Biochemist: The target is a hydratase from Rhodobacterales, possibly just one domain of it.

Target sequence: MTLNLSSRWTPTHAEFAEFARISGDDNPIHLDDGIYAIGGFPRPVAHGTLIYARLWAMLREERPMARPELHMLVFPNPCYAGEEVRLEVTQEEEGAPVFLRAIRAIDDSELLIGELEVQ

Starting minibinder: NPITVILITPGGEVLTLNGTANELKEMIKEYKKMFRAIAKSGEATPDEKKTARQFIKLLNEIERELKRFQ

Here is the predicted structure of the unmutated complex.
């Protein structure tokens, strides 16, 4: 029972705004052109939790009964609207850690690295 | 250019780090020193020692991951 799941996603500003509304995380770095320059980003960035939620949804679809235990998340680079993302969920063998990756398709930059256990 | 790292032990203890790759490398070294001291302390409880060892393992893992961003 190994996993090798892959999907592609091009985030939109509308998705960022909707996620901010639903999650309650309305930090302006995700929404407002004028604020993210102060945060060091040239454009609004995706919530890390939005990216994680998409990867988790892939796992849940394949393993509906899974109870994930998250151990590590790293957000090395920002995720911008309009830039295609490769979403990957892998597991080498049953009982091994499940690895999460979100990768900017154009330059292979890591946007999210994660590790979880599945019970 | 900041990187966020979230580490979570099996017991639910959370450590969050934020900084550049170089800043994170230094924070990881400092945290590992602290947790190694806890793991060896005669005053730490068995659970505190266990948690410290779990964080050391996670910090070693993330230290390897961060080398890819230099």
């Amino acid at each position: 029972m190994t996993l090798n799941l892959s999907s592609r996603w091009t985030p939109t500003h509308a998705e960022f705004a909707e996620f901010a509304r639903i999650s309650g995380d309305d930090n302006p770095i995700h929404l407002d052109d004028g604020i993210y320059a102060i945060g060091g980003f040239p454009r609004p960035v995706a919530h890390g939790t939005l990216i994680y939620a998409r990867l988790w949804a892939m796992l849940r679809e394949e393993r509906p009964m899974a109870r994930p235990e998250l151990h590590m998340l790293v957000f090395p680079n920002p995720c911008y609207a309009g830039e295609e993302v490769r979403l990957e969920v892998t597991q080498e063998e049953e009982g091994a850690p499940v690895f999460l990756r979100a990768i900017r398709a154009i330059d292979d930059s890591e946007l999210l690295i994660g590790e979880l256990e599945v019970q | 250019n900041p990187i966020t790292v979230i580490l979570i032990t099996p017991g639910g203890e959370v450590l969050t780090l934020n900084g550049t790759a170089n800043e994170l490398k230094e924070m990881i070294k400092e945290y590992k020193k602290m947790f190694r001291a806890i793991a060896k302390s005669g005053e730490a409880t068995p659970d505190e020692k266990k948690t410290a060892r779990q964080f050391i393992k996670l910090l070693n893992e993330i230290e390897r991951e961060l080398k890819r961003f230099q």

Where does the binder sit?

Structural biologist: Its first strand pairs with the target strand running from Glu69 to Phe75, while its second helix lies over target Met72, Val74, Pro76 and Ile113. These structures and binding outcomes are all computed, with no measured affinities behind them.

Biochemist: Each step is compared with the parent sequence, the best so far, and residues are the binder's unless we say target. What about Ile6Asn/Pro10Arg? Ile6 pairs its backbone with target Leu73; Pro10, in the following loop, grazes target Glu69 and His71.

Structural biologist: The pair is predicted to diminish binding sharply, and no reliable pose emerges. Asparagine is a poorer strand former than isoleucine and may upset the pairing, though either change could be responsible.

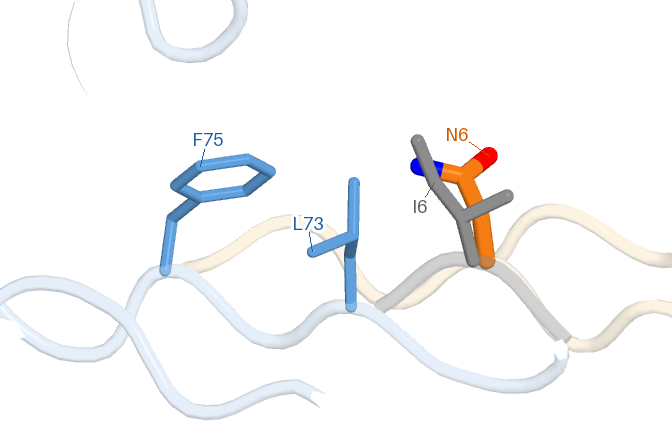
Ile6Asn overlaid on the parent's pose near target Leu73 and Phe75, with the old side chain gray, the new orange and target residues blue. Only one of the repeated predictions is pictured each time, with dashes for its possible hydrogen bonds; the text counts only contacts that most of the models share.

Biochemist: And Ile3Asp/Pro10Asn? Ile3, early in the strand, rests against target Pro76.

Structural biologist: Predicted binding is greatly diminished, and the binder cannot be placed with confidence. A carboxylate probably suits that nonpolar ring poorly, but Asn10 may contribute.

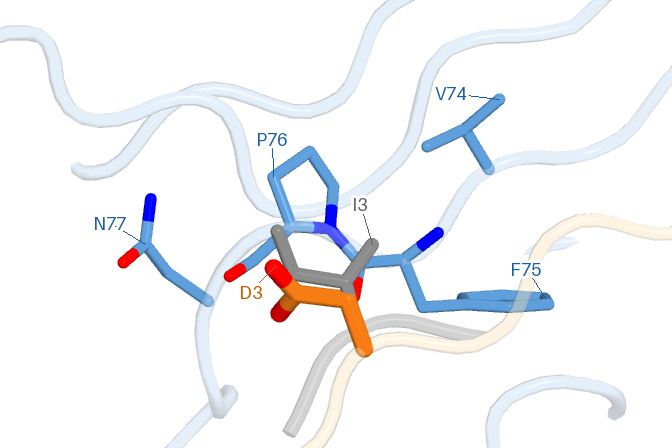
Ile3Asp overlaid on the parent's pose beside target Val74, Phe75, Pro76 and Asn77.

Biochemist: Pro10Val/Phe69Trp reaches the end of the second helix, where Phe69 meets target Pro76, Glu110 and Ile113.

Structural biologist: Binding is predicted to stay about level, so the parent sequence remains. Trp69 covers target Val74, Pro76 and Ile113 and hydrogen-bonds to target Glu110, while Ile62 loses target Val74. Val10 only brushes target His71. Another large aromatic seems acceptable at 69.

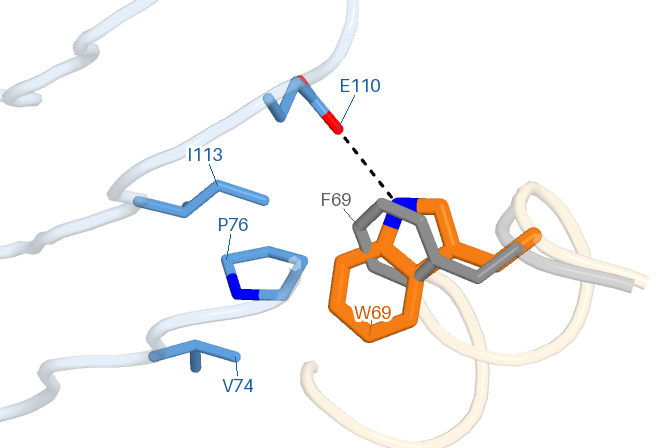
Phe69Trp among target Val74, Pro76, Glu110 and Ile113.

Biochemist: What does Ile3Phe/Pro10Ala do, replacing the isoleucine on target Pro76 and the loop proline?

Structural biologist: It is predicted to diminish binding, less severely than the aspartate variant. There is no dependable pose to explain why, though hydrophobicity alone may not suffice at position 3.

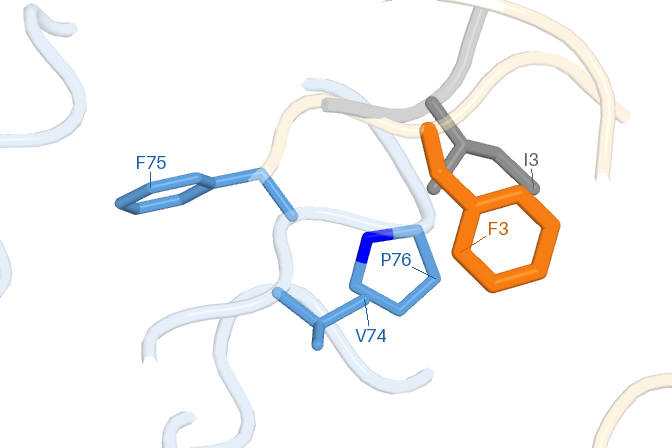
Ile3Phe beside target Val74, Phe75 and Pro76.

Biochemist: Next is Pro10Ser/Glu61Lys. Pro10 hardly engages the target, and Glu61, on the second helix, sits near target Glu115.

Structural biologist: This is predicted to boost binding greatly, and it becomes the parent sequence. Lys61 lies against target Met72 and forms salt bridges with target Glu115 and Glu117, plausibly turning repulsion into attraction. Ser10, which has the backbone NH that proline lacks, pairs with target Glu69. Lys57 also bridges to target Glu117. Both changes could contribute.

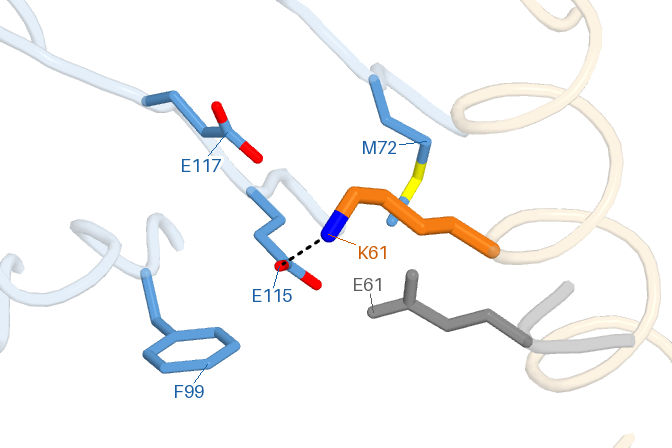
Glu61Lys with target Met72, Phe99, Glu115 and Glu117.

Biochemist: Ile3Trp/Thr9Arg alters both ends of the strand. Ile3 leans on target Pro76, and Thr9 skims target Glu69 and Leu70.

Structural biologist: That is expected to diminish binding severely, leaving no trustworthy pose. Tryptophan may be too bulky beside target Pro76, but its effect cannot be separated from the arginine's.

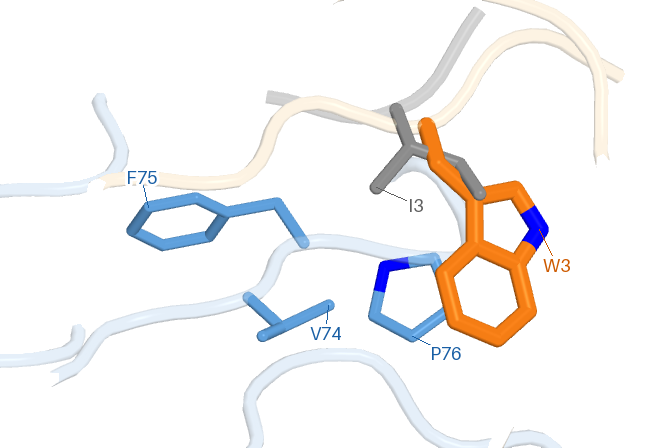
Ile3Trp beside target Val74, Phe75 and Pro76.

Biochemist: How about Ser10Ala/Lys61Met? Ser10 pairs with target Glu69, and Lys61 bridges target Glu115 and Glu117.

Structural biologist: Together they are expected to diminish binding. Ala10 keeps the backbone bond and Met61 still touches target Met72 and Glu115, but the salt bridges from that position are gone. That suggests the charge matters beyond the packing.

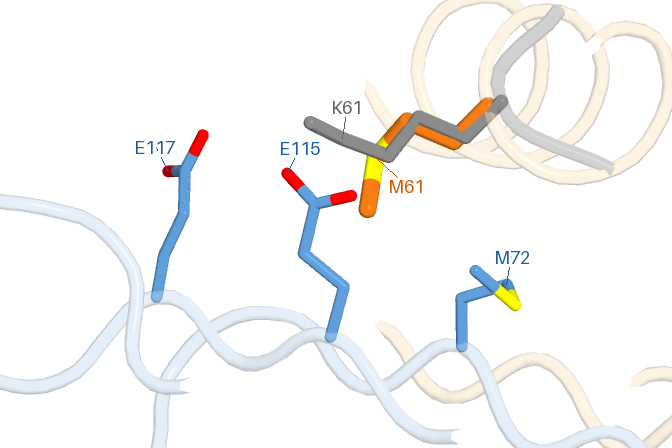
Lys61Met with target Met72, Glu115 and Glu117.

Biochemist: Leu7Val/Ile62Pro replaces two residues that contact target Met72, one from the strand and one from the helix.

Structural biologist: The combination is predicted to boost binding and is carried forward. Both new residues still touch target Met72. Ile8 shifts its packing from target His71 to target Leu70, and Ser10 trades its backbone pairing for another hydrogen bond to target Glu69. Smaller side chains may fit around the methionine more easily, although proline usually strains a helix and may not itself help.

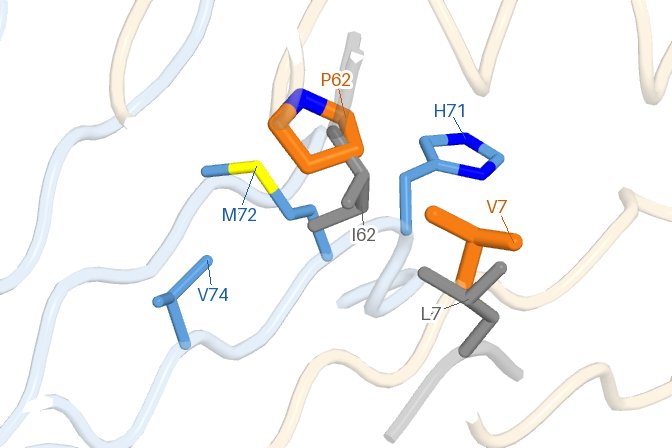
Ile62Pro and Leu7Val around target His71, Met72 and Val74.

Biochemist: What of Asn1Asp/Thr4Trp? In this parent sequence, the terminal Asn1 hydrogen-bonds to target Asn77 and the backbone of target Pro76, while Thr4 pairs with and lies against target Phe75.

Structural biologist: Computed binding is much diminished. Trp4 keeps the threonine's contacts, but Asp1 has no lasting hold on the target. The lost hydrogen bonds may matter, as may the added bulk at position 4.

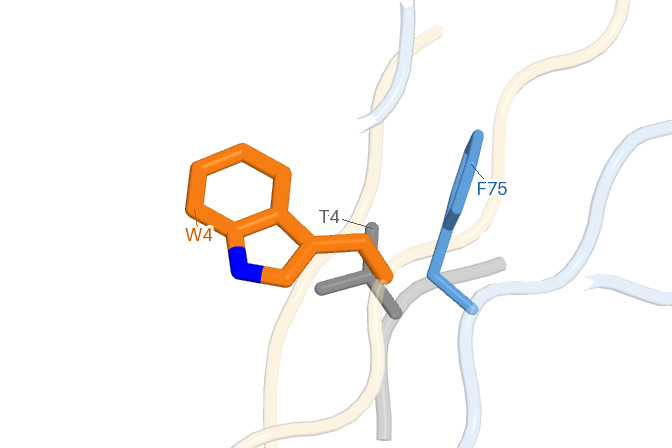
Thr4Trp against target Phe75.

Biochemist: Then Ser10Ala/Phe69Ala. Ser10 hydrogen-bonds to target Glu69, and Phe69 covers target Pro76 and Ile113.

Structural biologist: This step is predicted to diminish binding greatly. Ala10 only grazes target Glu69, and Ala69 makes no stable contact. Uncovering that nonpolar patch is a likely cost, consistent with tryptophan being tolerated there, but the loop change may share the blame.

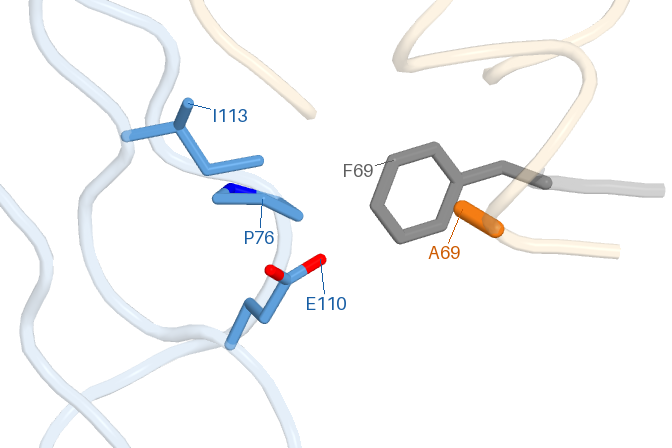
Phe69Ala near target Pro76, Glu110 and Ile113.

Biochemist: And Ile8Met/Lys61Arg? Ile8 pairs with target His71 and touches target Leu70; Lys61 lies on target Met72 and bridges to target Glu115.

Structural biologist: They diminish predicted binding sharply. Arg61 keeps the salt bridge and also reaches target Phe99. Met8 keeps the backbone pairing but loses target Leu70, and Ser10 loses its hydrogen bond. Perhaps the strand needs a beta-branched residue at 8, though arginine could also fit less well than lysine.

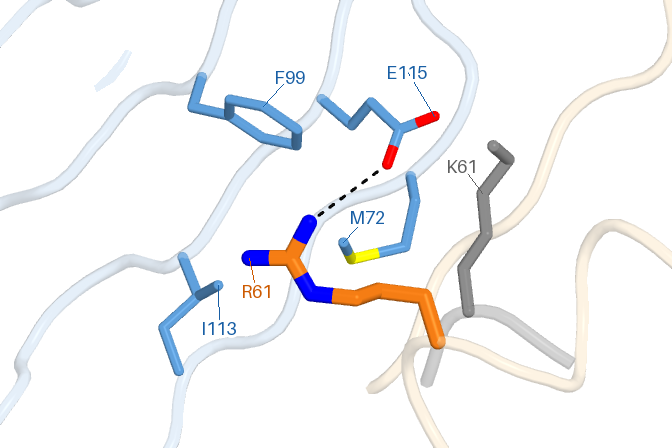
Lys61Arg among target Met72, Phe99, Ile113 and Glu115.

Biochemist: Asn1Gln/Arg68Ser involves both ends of the chain. Asn1 bonds to target Pro76 and Asn77, and Arg68, late in the second helix, forms a salt bridge with target Glu110.

Structural biologist: Binding is predicted to be greatly diminished. Gln1 preserves the hydrogen bonds, whereas Ser68 no longer engages the target. The missing salt bridge is one candidate and the longer side chain at position 1 another; this step cannot separate them.

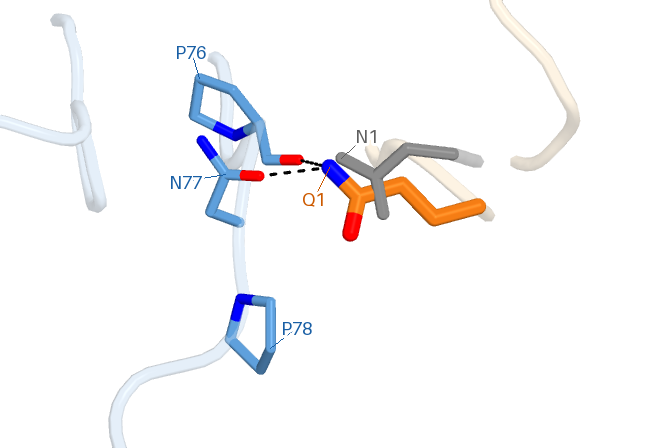
Asn1Gln beside target Pro76, Asn77 and Pro78.

Biochemist: What happens with Ile3Phe/Ile8Trp? Those isoleucines rest on target Pro76 and Leu70, respectively.

Structural biologist: The two aromatics are expected to diminish binding heavily. Phe3 still meets target Pro76, while Trp8 lies on target His71 instead of target Leu70, and Ser10 loses its bond to target Glu69. Large rings may be hard to accommodate at these strand positions.

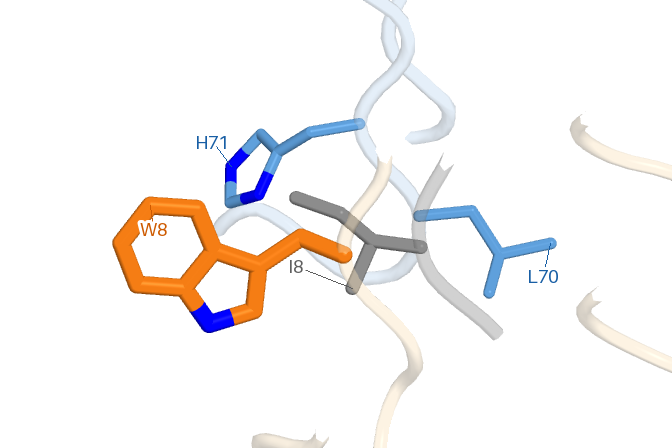
Ile8Trp next to target Leu70 and His71.

Biochemist: Consider Thr9Leu/Lys61Trp. Thr9 now just brushes target His71, and Lys61 has its salt bridge to target Glu115.

Structural biologist: Here too, modelled binding is strongly diminished. Leu9 reaches target Leu70, and Trp61 spreads over target Met72, Val74, Ile113, Gly114 and Glu115, with a hydrogen bond replacing the salt bridge. As with methionine at 61, packing apparently does not make up for the charge, though Leu9 may also cost something.

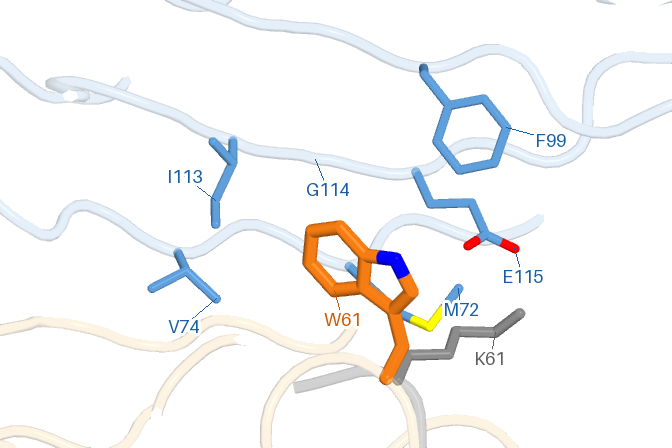
Lys61Trp with target Met72, Val74, Phe99, Ile113, Gly114 and Glu115.

Biochemist: How does Asn1Tyr/Val7Lys fare? Asn1 bonds to target Pro76 and Asn77, and Val7 sits against target Met72.

Structural biologist: It is predicted to diminish binding severely, with no convincing placement of the binder. Lysine would put a charge into a nonpolar contact, which is probably costly, and tyrosine may not reproduce the terminal hydrogen bonds.

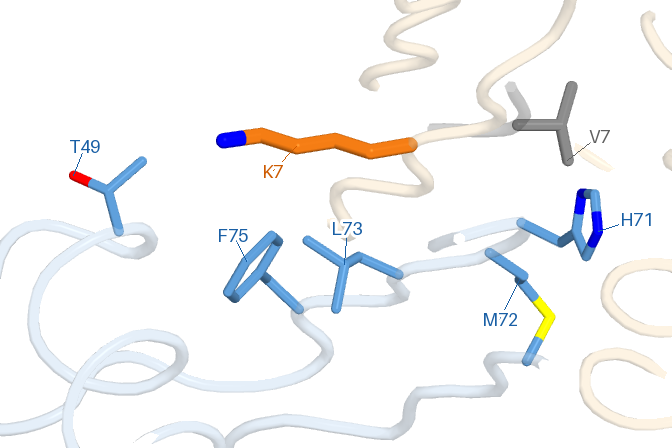
Val7Lys overlaid on the parent's pose near target Thr49, His71, Met72, Leu73 and Phe75.

Biochemist: And Ile3Met/Pro62Ala? Ile3 contacts target Pro76, and Pro62 contacts target Met72.

Structural biologist: A boost in binding is predicted, making this the parent sequence. Both new residues keep those partners. Ile6 gains contact with target Phe75, Ile8 moves back onto target His71, and Ser10 resumes backbone pairing with target Glu69. Alanine plausibly suits the helix better while staying small, and flexible methionine may adapt to the target's proline ring. Neither change can be credited alone.

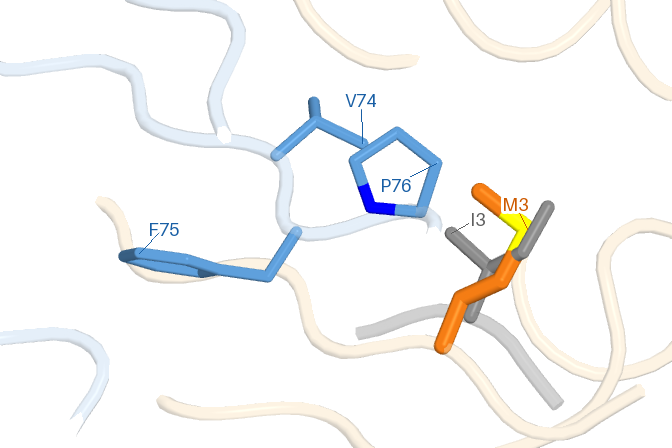
Ile3Met beside target Val74, Phe75 and Pro76.

Biochemist: Next comes Val5Ile/Arg68Pro. Val5, in the strand, touches target Val74, and Arg68 bridges to target Glu110.

Structural biologist: Predicted binding is essentially unchanged, and the parent sequence stays. Ile5 keeps target Val74. Pro68 gives up the salt bridge, while Phe69 picks up contact with target Glu110. So that bridge looks dispensable in this setting, which cautions against blaming its loss alone for the Asn1Gln/Arg68Ser result.

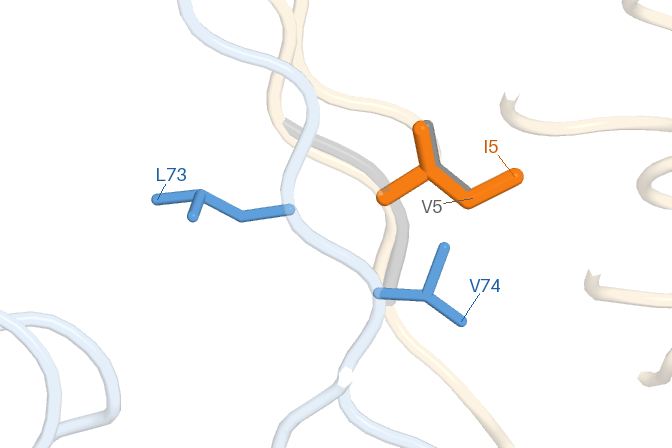
Val5Ile against target Leu73 and Val74.

Biochemist: What about Val7Tyr/Gln54Phe? Val7 lies on target Met72, and Gln54, in the second helix, on target Leu70.

Structural biologist: The pair is expected to diminish binding greatly, and the pose becomes uncertain. Tyrosine may crowd a space that accommodates valine or leucine, although Phe54 could also be at fault.

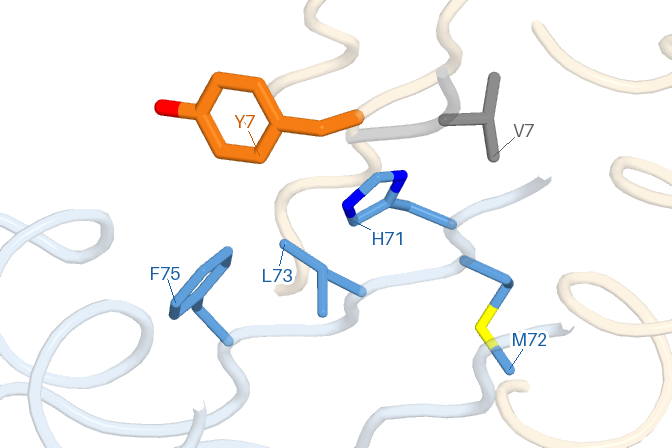
Val7Tyr overlaid on the parent's pose near target His71, Met72, Leu73 and Phe75.

Biochemist: And Leu58Pro/Arg68Lys? Leu58, in mid-helix, contacts target Leu70 and Met72, and Arg68 pairs with target Glu110.

Structural biologist: These are predicted to diminish binding. Pro58 only skims target His71 and Met72, and Lys68 finds no steady partner. Val7 loses target Met72, and Gln54 loses target Leu70. Proline probably removes useful packing and distorts the helix here, though the change at 68 may contribute.

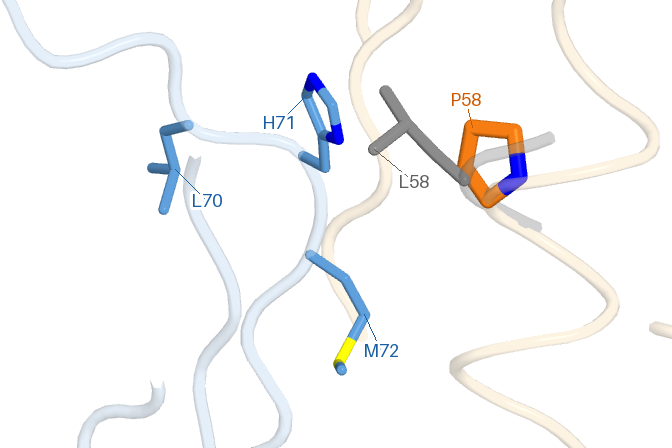
Leu58Pro near target Leu70, His71 and Met72.

Biochemist: Which design ranks highest overall?

Structural biologist: The one carrying Ile3Met/Leu7Val/Pro10Ser/Glu61Lys/Ile62Ala relative to the start. These changes are predicted to boost binding greatly, and the modelled interface is a confident one.

Final sequence: NPMTVIVITSGGEVLTLNGTANELKEMIKEYKKMFRAIAKSGEATPDEKKTARQFIKLLNKAERELKRFQ

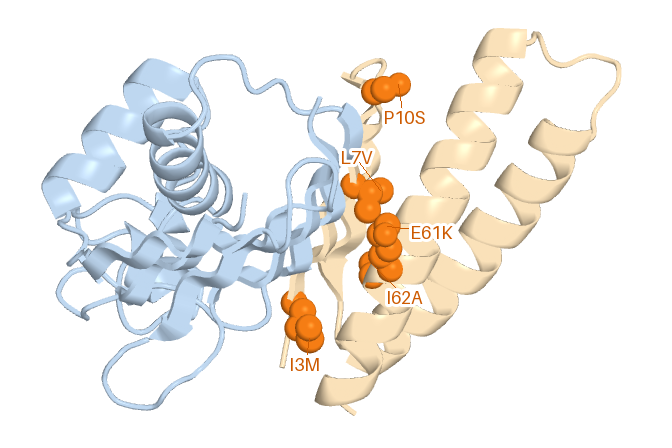
The whole final complex, with the target pale blue, the binder pale orange and side chains that differ from the start as orange spheres.

Biochemist: So what does this target want from a binder?

Structural biologist: The predictions favor a strand whose backbone pairs through positions 4, 6, 8 and 10 with target Phe75, Leu73, His71 and Glu69. They favor moderate nonpolar side chains along it: methionine at 3, valine or isoleucine at 5, isoleucine at 6 and 8, and valine at 7. Asn1, Thr4 and Ser10 complete that edge.

On the helix, they favor lysine at 61 facing target Glu115, with Lys57 near target Glu117. Leucine at 58 and a small residue at 62 fit around target Met72, and a large aromatic at 69 covers target Pro76 and Ile113. The salt bridge from 68 appears less essential.

Since the changes came in pairs, individual preferences are inferences. With that caution, the predictions argue against aromatic bulk at 3, 4, 7 or 8, charge at 3 or 7, asparagine at 6, proline at 58, an acidic or neutral residue at 61, and a small side chain at 69.